Interviewer: The target is a transcription elongation factor from Phenylobacterium, possibly one domain of it: MSPHSSLPSNPRVTVLDEEYAPLADIVCGSPRATPGLALLWNELSRATLVQAGRAPADVVRLGSAVEYTDLTRRESRRIRLVLPREARPPALEPVSGTIGAALLGLRPGDVFHWRAPSGELRSLQVDAVEPPLAPRISRPRQS

The starting minibinder is: NLAGMSWEELVKEMRKIYDALQRMFRRAMRGEEDEHSEEDREIVKQYGKFRESMSPSEFAKIINELAQ

Predicted complex (target, then binder):
Amino acid sequence: MSPHSSLPSNPRVTVLDEEYAPLADIVCGSPRATPGLALLWNELSRATLVQAGRAPADVVRLGSAVEYTDLTRRESRRIRLVLPREARPPALEPVSGTIGAALLGLRPGDVFHWRAPSGELRSLQVDAVEPPLAPRISRPRQS
Amino acid sequence: NLAGMSWEELVKEMRKIYDALQRMFRRAMRGEEDEHSEEDREIVKQYGKFRESMSPSEFAKIINELAQ
């Protein structure tokens, strides 16, 4: 990726139709407009909606576990994509953050590019996706 | 009260919300907030009422049209 070229094109983001409204609620219900929310909004504005039964099993969605490589920082990470209120970095990445927003709707092999407020070109590649984790717990969960 | 709004009225109000979001996000991408950010946030607060008036598909269609 050339750091001084225009932003490279991103793959088509796939969003499950039943998840579109909750995701839009995150953008519009936030008390502040952040770079991550701007990225999420841009993706939602151009998203392809699919029914859950027709979506690939390995598309990144809320609750997915994702292995990705930060191509800009040359680091690999494993995270679970969650709602902002559930975020506990570094393992639980909010969909409202720039990394979480960039991962949403991608599949293994996809590369996503965005520009940070500093002007820095950022890129990541999805390496693997696991479906959302269903809560099953031997200890009680409160709040 | 959105229950009695026509489709044209909903689209008109959604344009205001869309434009406010675009301004807020433009400022956020530049790391710049000012008094207009608060004004735009007040406009965006109307979003929840309008979303409840539409299906997810209708909402997405309107946003895609406004984004062009």

Designer: All structures and binding changes here are computed predictions, not laboratory measurements.

Interviewer: Do L21S and I63M together improve predicted recognition of the target?

Designer: No, it worsens sharply. Binder L21 in helix 1 and I63 in helix 3 both lie against the target's W41, and I63 also meets S45. The mutant has no reliable placement. Small, polar serine probably covers tryptophan poorly, but I63M may share the blame.

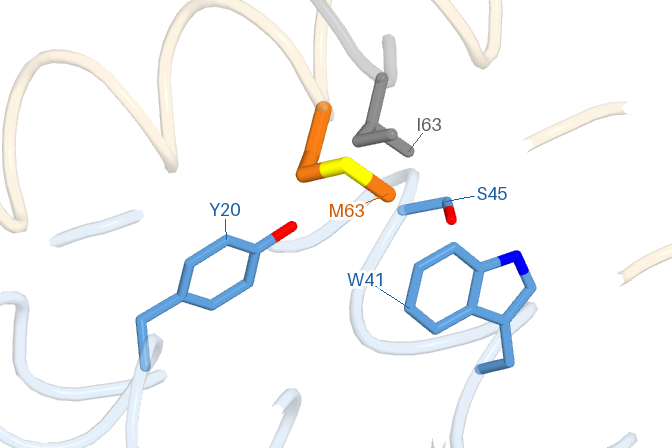
I63M near target Y20, W41 and S45, with the old side chain gray, the new one orange and target residues blue. Throughout, dashed lines are the polar contacts of just the one model drawn; only those that persist from model to model count as bonds in the text.

Interviewer: Do L21F and R51M strengthen or weaken the modelled complex?

Designer: Neither, so the starting design remains the reference. F21 keeps the target's W41 and adds C28. In helix 2, M51 still meets target A21 but cannot form arginine's salt bridge to D25. Binder V44, F59 and I63 also lose some packing, so gains and losses may cancel.

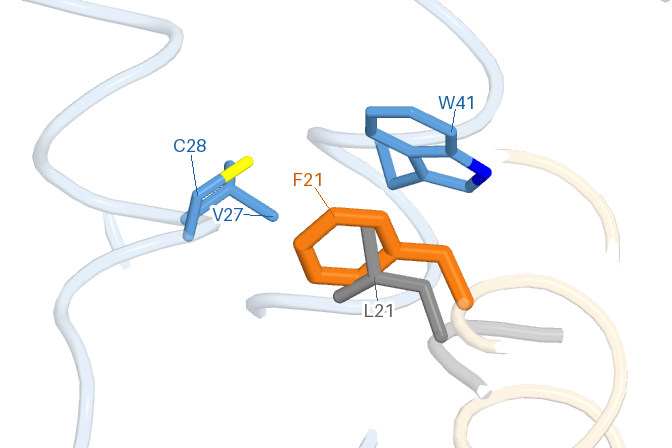
L21F beside target V27, C28 and W41.

Interviewer: After P56D, does predicted binding go down?

Designer: Yes. This helix 3 proline grazes target D17 and L49, whereas aspartate grazes A21. Binder Y47 loses target A24, and R51 loses A21. The edit may disturb how its neighbours sit, though these small changes offer no firm explanation.

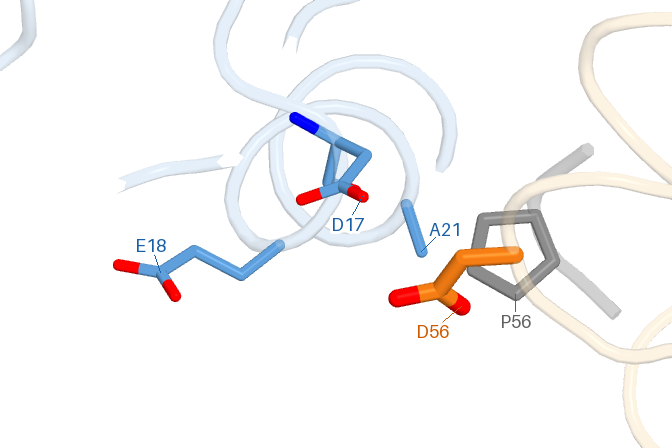
P56D near target D17, E18 and A21.

Interviewer: Is recognition expected to improve with Y18Q and R51M?

Designer: No, it becomes far worse, with no dependable pose. Binder Y18 in helix 1 normally rests against target W41, and R51 pairs with D25. Since R51M was tolerated alongside L21F, losing the Y18 ring is the likelier cause, although this mutant doesn't isolate it.

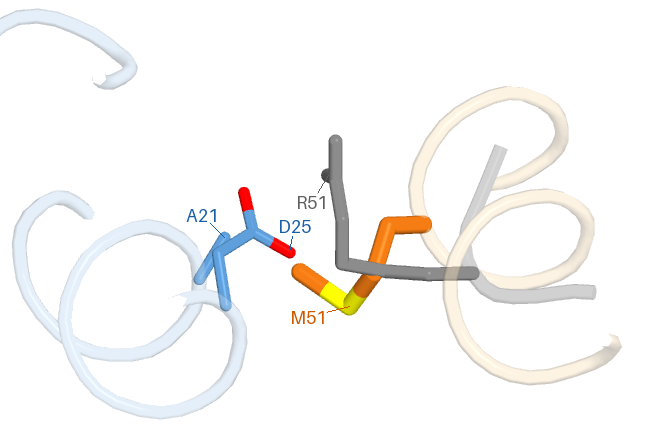
R51M beside target A21 and D25.

Interviewer: Do F25I and Y47W make the predicted complex stronger or weaker?

Designer: Much weaker, and its arrangement becomes uncertain. Binder F25, in helix 1, sits among target V27, A33, L37, A38 and W41. Y47, in helix 2, lies along target A24, D25 and C28 and hydrogen bonds to D25. Isoleucine may underfill the hydrophobic pocket, while tryptophan lacks tyrosine's hydroxyl. Either could matter.

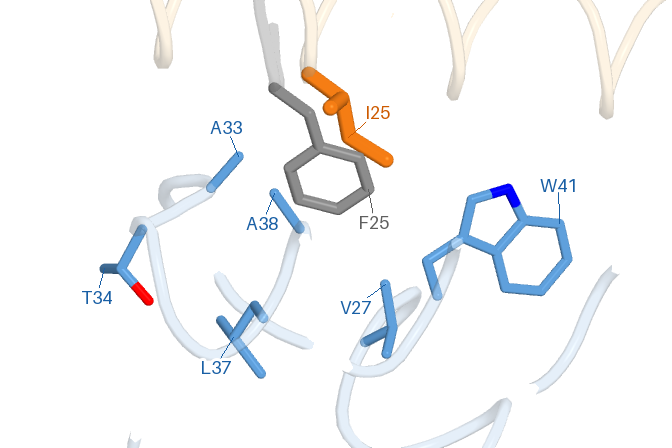
F25I among target V27, A33, L37, A38 and W41.

Interviewer: Does computed binding fall after F25W and A28W?

Designer: Yes, steeply, leaving no trustworthy pose. Binder A28 sits against target A33, about a helical turn from F25. Putting two tryptophans there plausibly crowds a close fit, but I can't separate their effects.

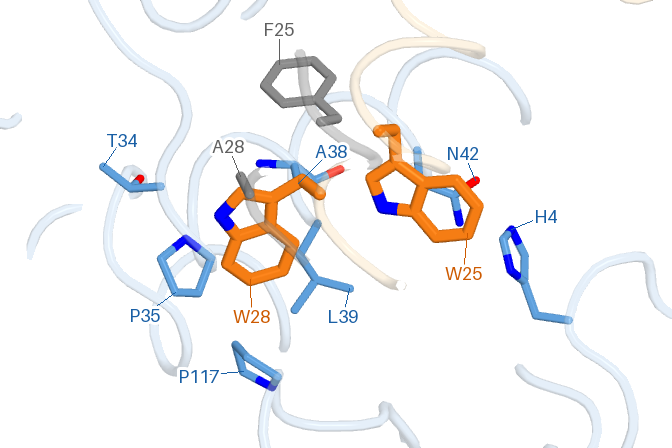
F25W and A28W near target T34, P35, A38, L39 and N42.

Interviewer: Do R41M and A60E give better predicted recognition?

Designer: No, it worsens. In helix 2, M41 contacts target P31 more fully than arginine does. But in helix 3, E60 gives up alanine's contacts with target Y20 and L49, and binder I63 loses target W41. A charged side chain probably suits that largely nonpolar patch poorly.

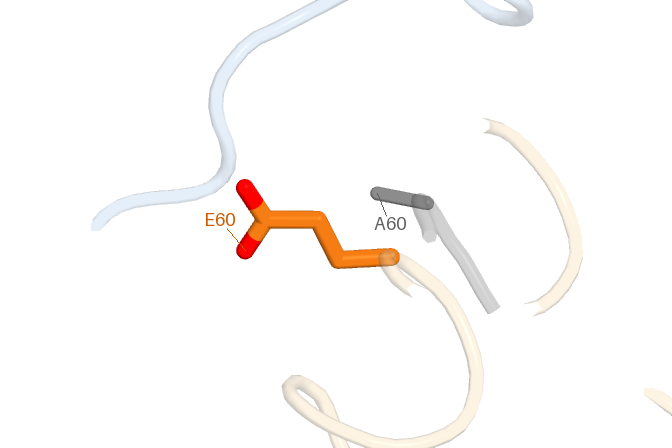
A60E, with the old binder laid onto the new pose and no target residue close enough to draw.

Interviewer: Would Y18K and F59M strengthen or weaken the modelled complex?

Designer: They weaken it. K18 still reaches target W41, but in helix 3, M59 only brushes Y20, where phenylalanine covers both Y20 and A24. The binder shifts: its A60 leaves Y20, I63 trades W41 for L49, and Y47 gains a hydrogen bond to the target's A21 backbone. Flexible chains may seat the helices less well than rings.

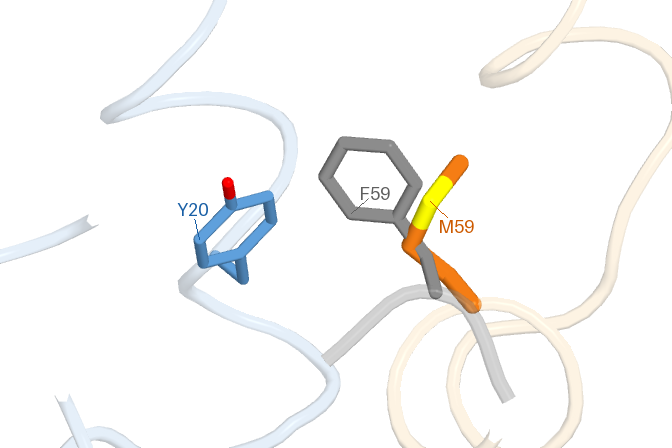
F59M near target Y20, with the old binder laid onto the new pose.

Interviewer: Does S37Q lower predicted binding?

Designer: No, it raises it, and this mutant becomes the reference. The serine in helix 2 makes no consistent contact, while glutamine just reaches A33 in a target loop. The extra length may help, though so light a touch hardly explains the gain.

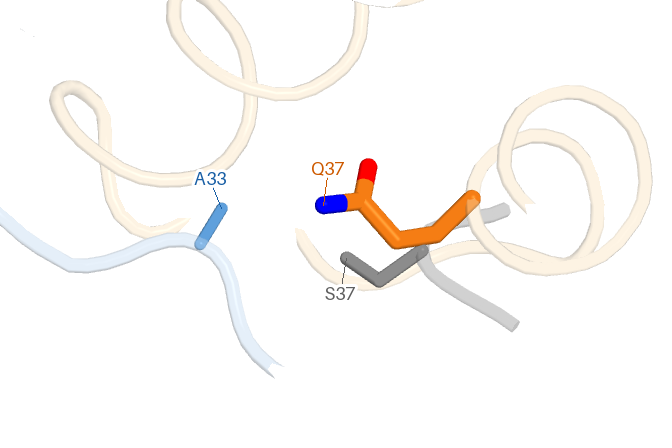
S37Q beside target A33.

Interviewer: On that reference, do F25R and I63L improve computed recognition?

Designer: No, it is far worse, and the binder cannot be placed with confidence. Arginine would bring a charge into F25's hydrophobic pocket, which is probably costly. I63L also reshapes a side chain facing target W41 and S45, so its share is unknown.

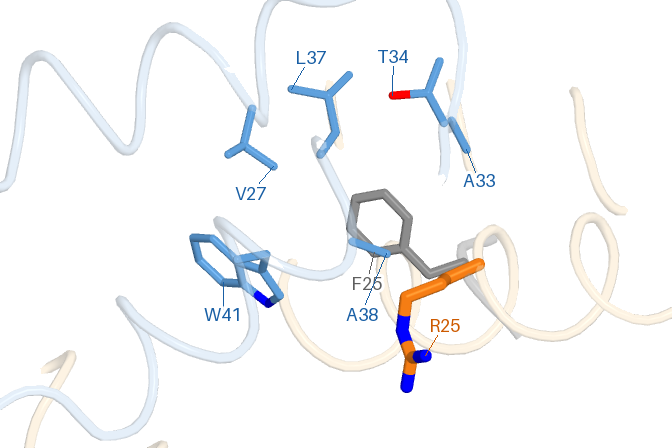
F25R near target V27, A33, L37, A38 and W41, with the mutant laid onto the earlier design's pose.

Interviewer: Is the predicted complex stronger or weaker with F25Q and Y47F?

Designer: Far weaker, again without a credible pose. Glutamine offers a polar amide to F25's nonpolar surroundings, and phenylalanine at 47 lacks the hydroxyl for hydrogen bonding to target D25. Both losses could contribute.

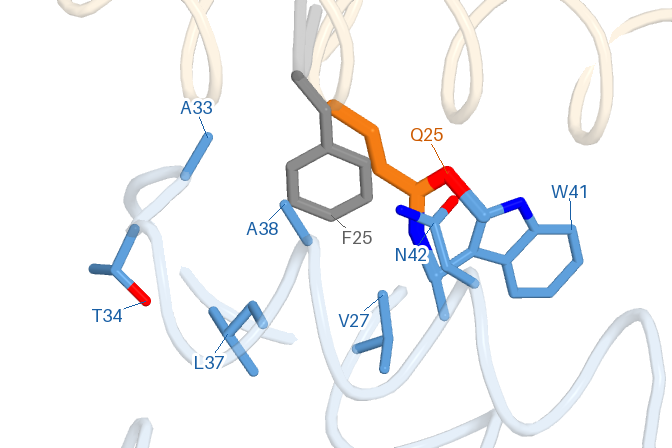
F25Q among target V27, A33, L37, A38 and W41.

Interviewer: After F25V and R51F, is binding expected to drop?

Designer: Yes, heavily, and the pose is unresolved. Valine is probably too short to span the pocket between target V27 and W41. R51F also removes the charge that pairs with target D25.

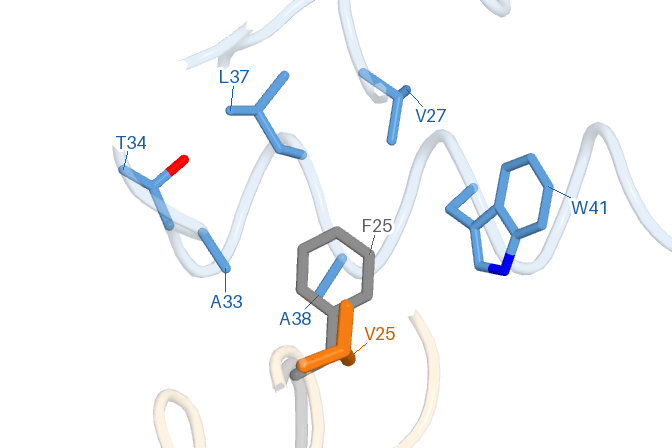
F25V among target V27, A33, L37, A38 and W41.

Interviewer: With Q37 in place, does P56D improve predicted recognition?

Designer: No, it worsens greatly. Proline's faint contact with target D17 gives way to aspartate resting against A21, and binder M29 gains target A38. Once more, Y47 loses target A24 and R51 loses A21. The contacts don't account for a drop this large.

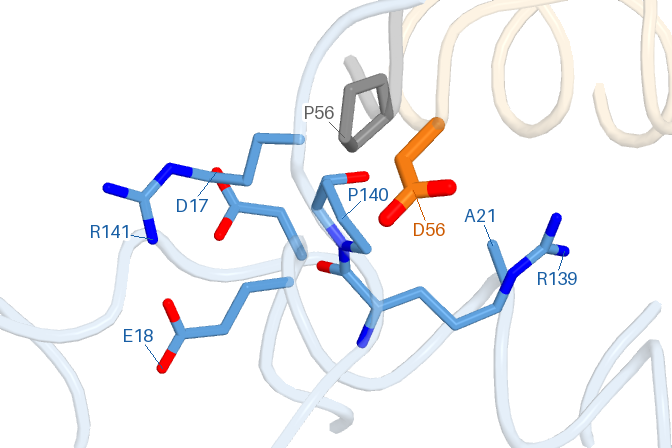
P56D near target D17, E18, A21 and R139.

Interviewer: Do F25Y and M29Y strengthen or weaken the computed complex?

Designer: They weaken it greatly. Y25 keeps phenylalanine's contacts and adds a hydrogen bond to the target's V27 backbone. Further along helix 1, Y29 leaves target T34 and P35 for A116, P117 and a hydrogen bond to the R115 backbone. Binder I63 loses target W41. The new bonds may not repay burying a hydroxyl or leaving the loop.

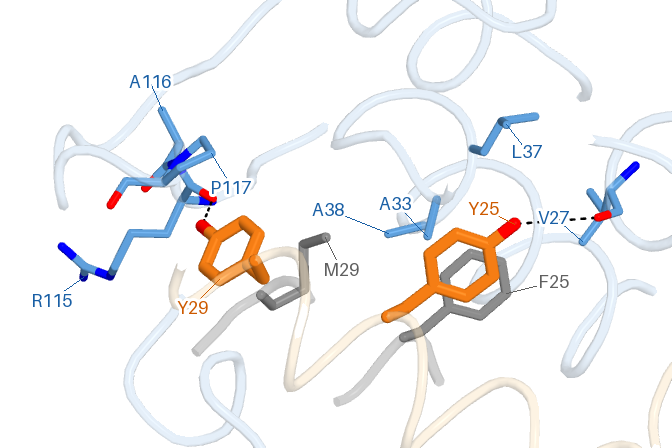
F25Y and M29Y near target V27, A33, A38, R115, A116 and P117.

Interviewer: Does modelled binding go down with E33A and D40F?

Designer: No, it goes up, and both edits join the reference. Neither original residue holds a lasting contact. The binder's new A33, in a loop, skims the target's A33, while F40 in helix 2 lies across target P31, R32 and A33. Binder L21, A28 and M29 gain contacts, although Y47 and R51 lose some packing. Covering the target loop with a ring is the likeliest benefit, but D40F isn't tested alone.

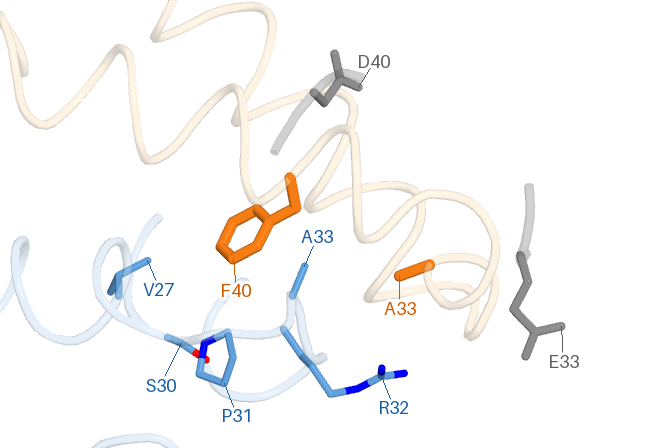
D40F and E33A near target P31, R32 and A33, with the old binder laid onto the new pose.

Interviewer: Is recognition predicted to improve with F25L?

Designer: No, it declines sharply. Leucine keeps target A38 and W41 but loses V27, A33 and L37. This single edit suggests that being hydrophobic isn't enough: the pocket seems to need the reach and flat shape of phenylalanine.

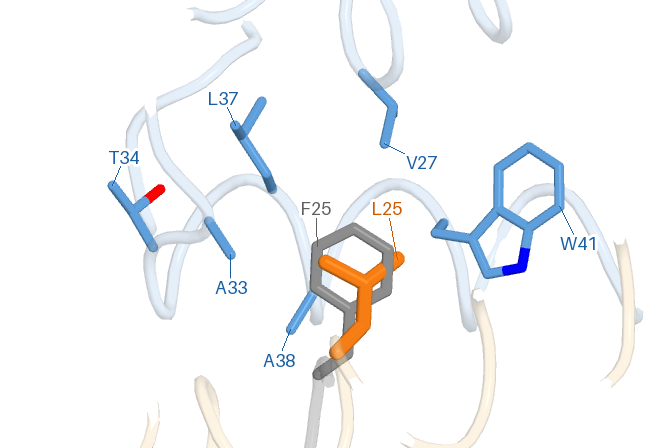
F25L among target V27, A33, L37, A38 and W41.

Interviewer: Do P56D and K61R tighten or loosen the predicted complex?

Designer: Neither, and the reference stays. D56 meets target A21 more fully than proline, while neither lysine nor arginine at 61, in helix 3, engages the target. Binder Y18 gains target S45, and Q37 settles against target A33. The packing that P56D cost earlier is already absent from this reference, which may explain the tolerance.

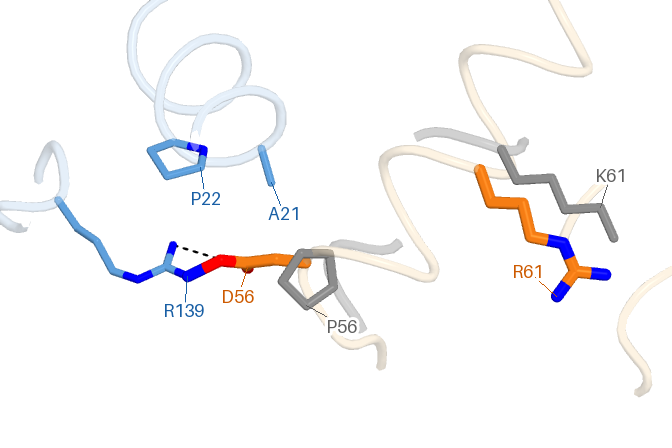
P56D and K61R, with target A21, P22 and R139.

Interviewer: After P56D and N64Q, does predicted binding decrease?

Designer: No, it increases, and both edits carry forward. D56 again rests against target A21. In helix 3, N64 only skirts target Y20 and residues 44 to 47, whereas the longer glutamine hydrogen bonds to Y20 and contacts L49. Binder M29 gains target L39, and Q37 gains target A33. Since P56D brings no gain with K61R, N64Q probably helps, though it isn't isolated.

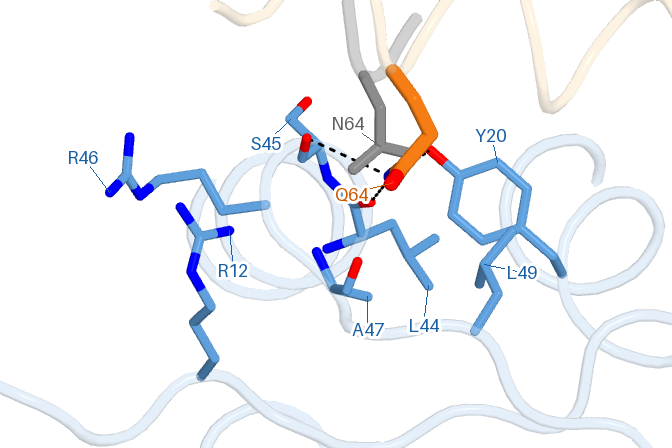
N64Q near target Y20, L44, S45, A47 and L49.

Interviewer: Do L21W and D34E improve modelled recognition?

Designer: No, it is much worse. W21 touches target C28 and W41 just as leucine does, and E34, in a binder loop, keeps the salt bridge to target R32. Binder V44 gains target G29, while Q37 loses target A33. Tryptophan may be too bulky, but the contacts leave the size of the loss unexplained.

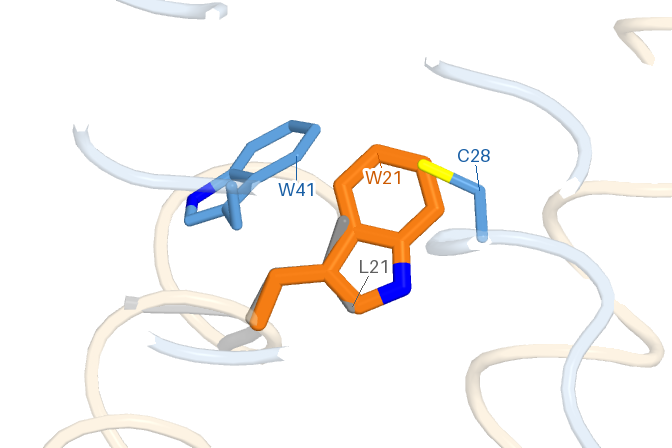
L21W beside target C28 and W41.

Interviewer: Which design comes out best overall?

Designer: The one carrying E33A, S37Q, D40F, P56D and N64Q. It is predicted to bind far better than the start, with a confidently modelled interface: NLAGMSWEELVKEMRKIYDALQRMFRRAMRGEADEHQEEFREIVKQYGKFRESMSDSEFAKIIQELAQ

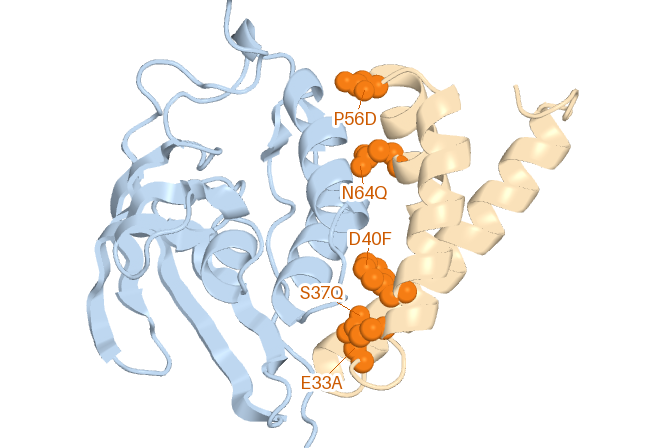
The whole final complex, with the target pale blue, the binder pale orange and side chains that differ from the start as orange spheres.

Interviewer: What does this target want from a binder?

Designer: The predictions favor phenylalanine at binder position 25, filling the pocket of target V27, A33, L37, A38 and W41. Every mutant replacing it fares far worse, though only leucine is tested alone. Around it they favor keeping Y18, L21 and Q22 against target W41, with a small residue at 28 and methionine at 29 nearby.

At the target's P31 to A33 loop, they favor an aromatic ring at binder position 40 and glutamine at 37, with D34 pairing with target R32. Binder Y47 and R51 supply polar partners for target D25, although the salt bridge appears dispensable in one mutant. Near target Y20, they favor F59, a small nonpolar residue at 60 and a hydrogen-bonding glutamine at 64.

They discourage charge in the nonpolar patches, polar replacements against target W41, and tryptophan at binder positions 21, 25 and 28, with the caution that those edits come in pairs. Aspartate at 56 depends on its background. The predicted gains come from extending contact at the edges while leaving the hydrophobic centre intact.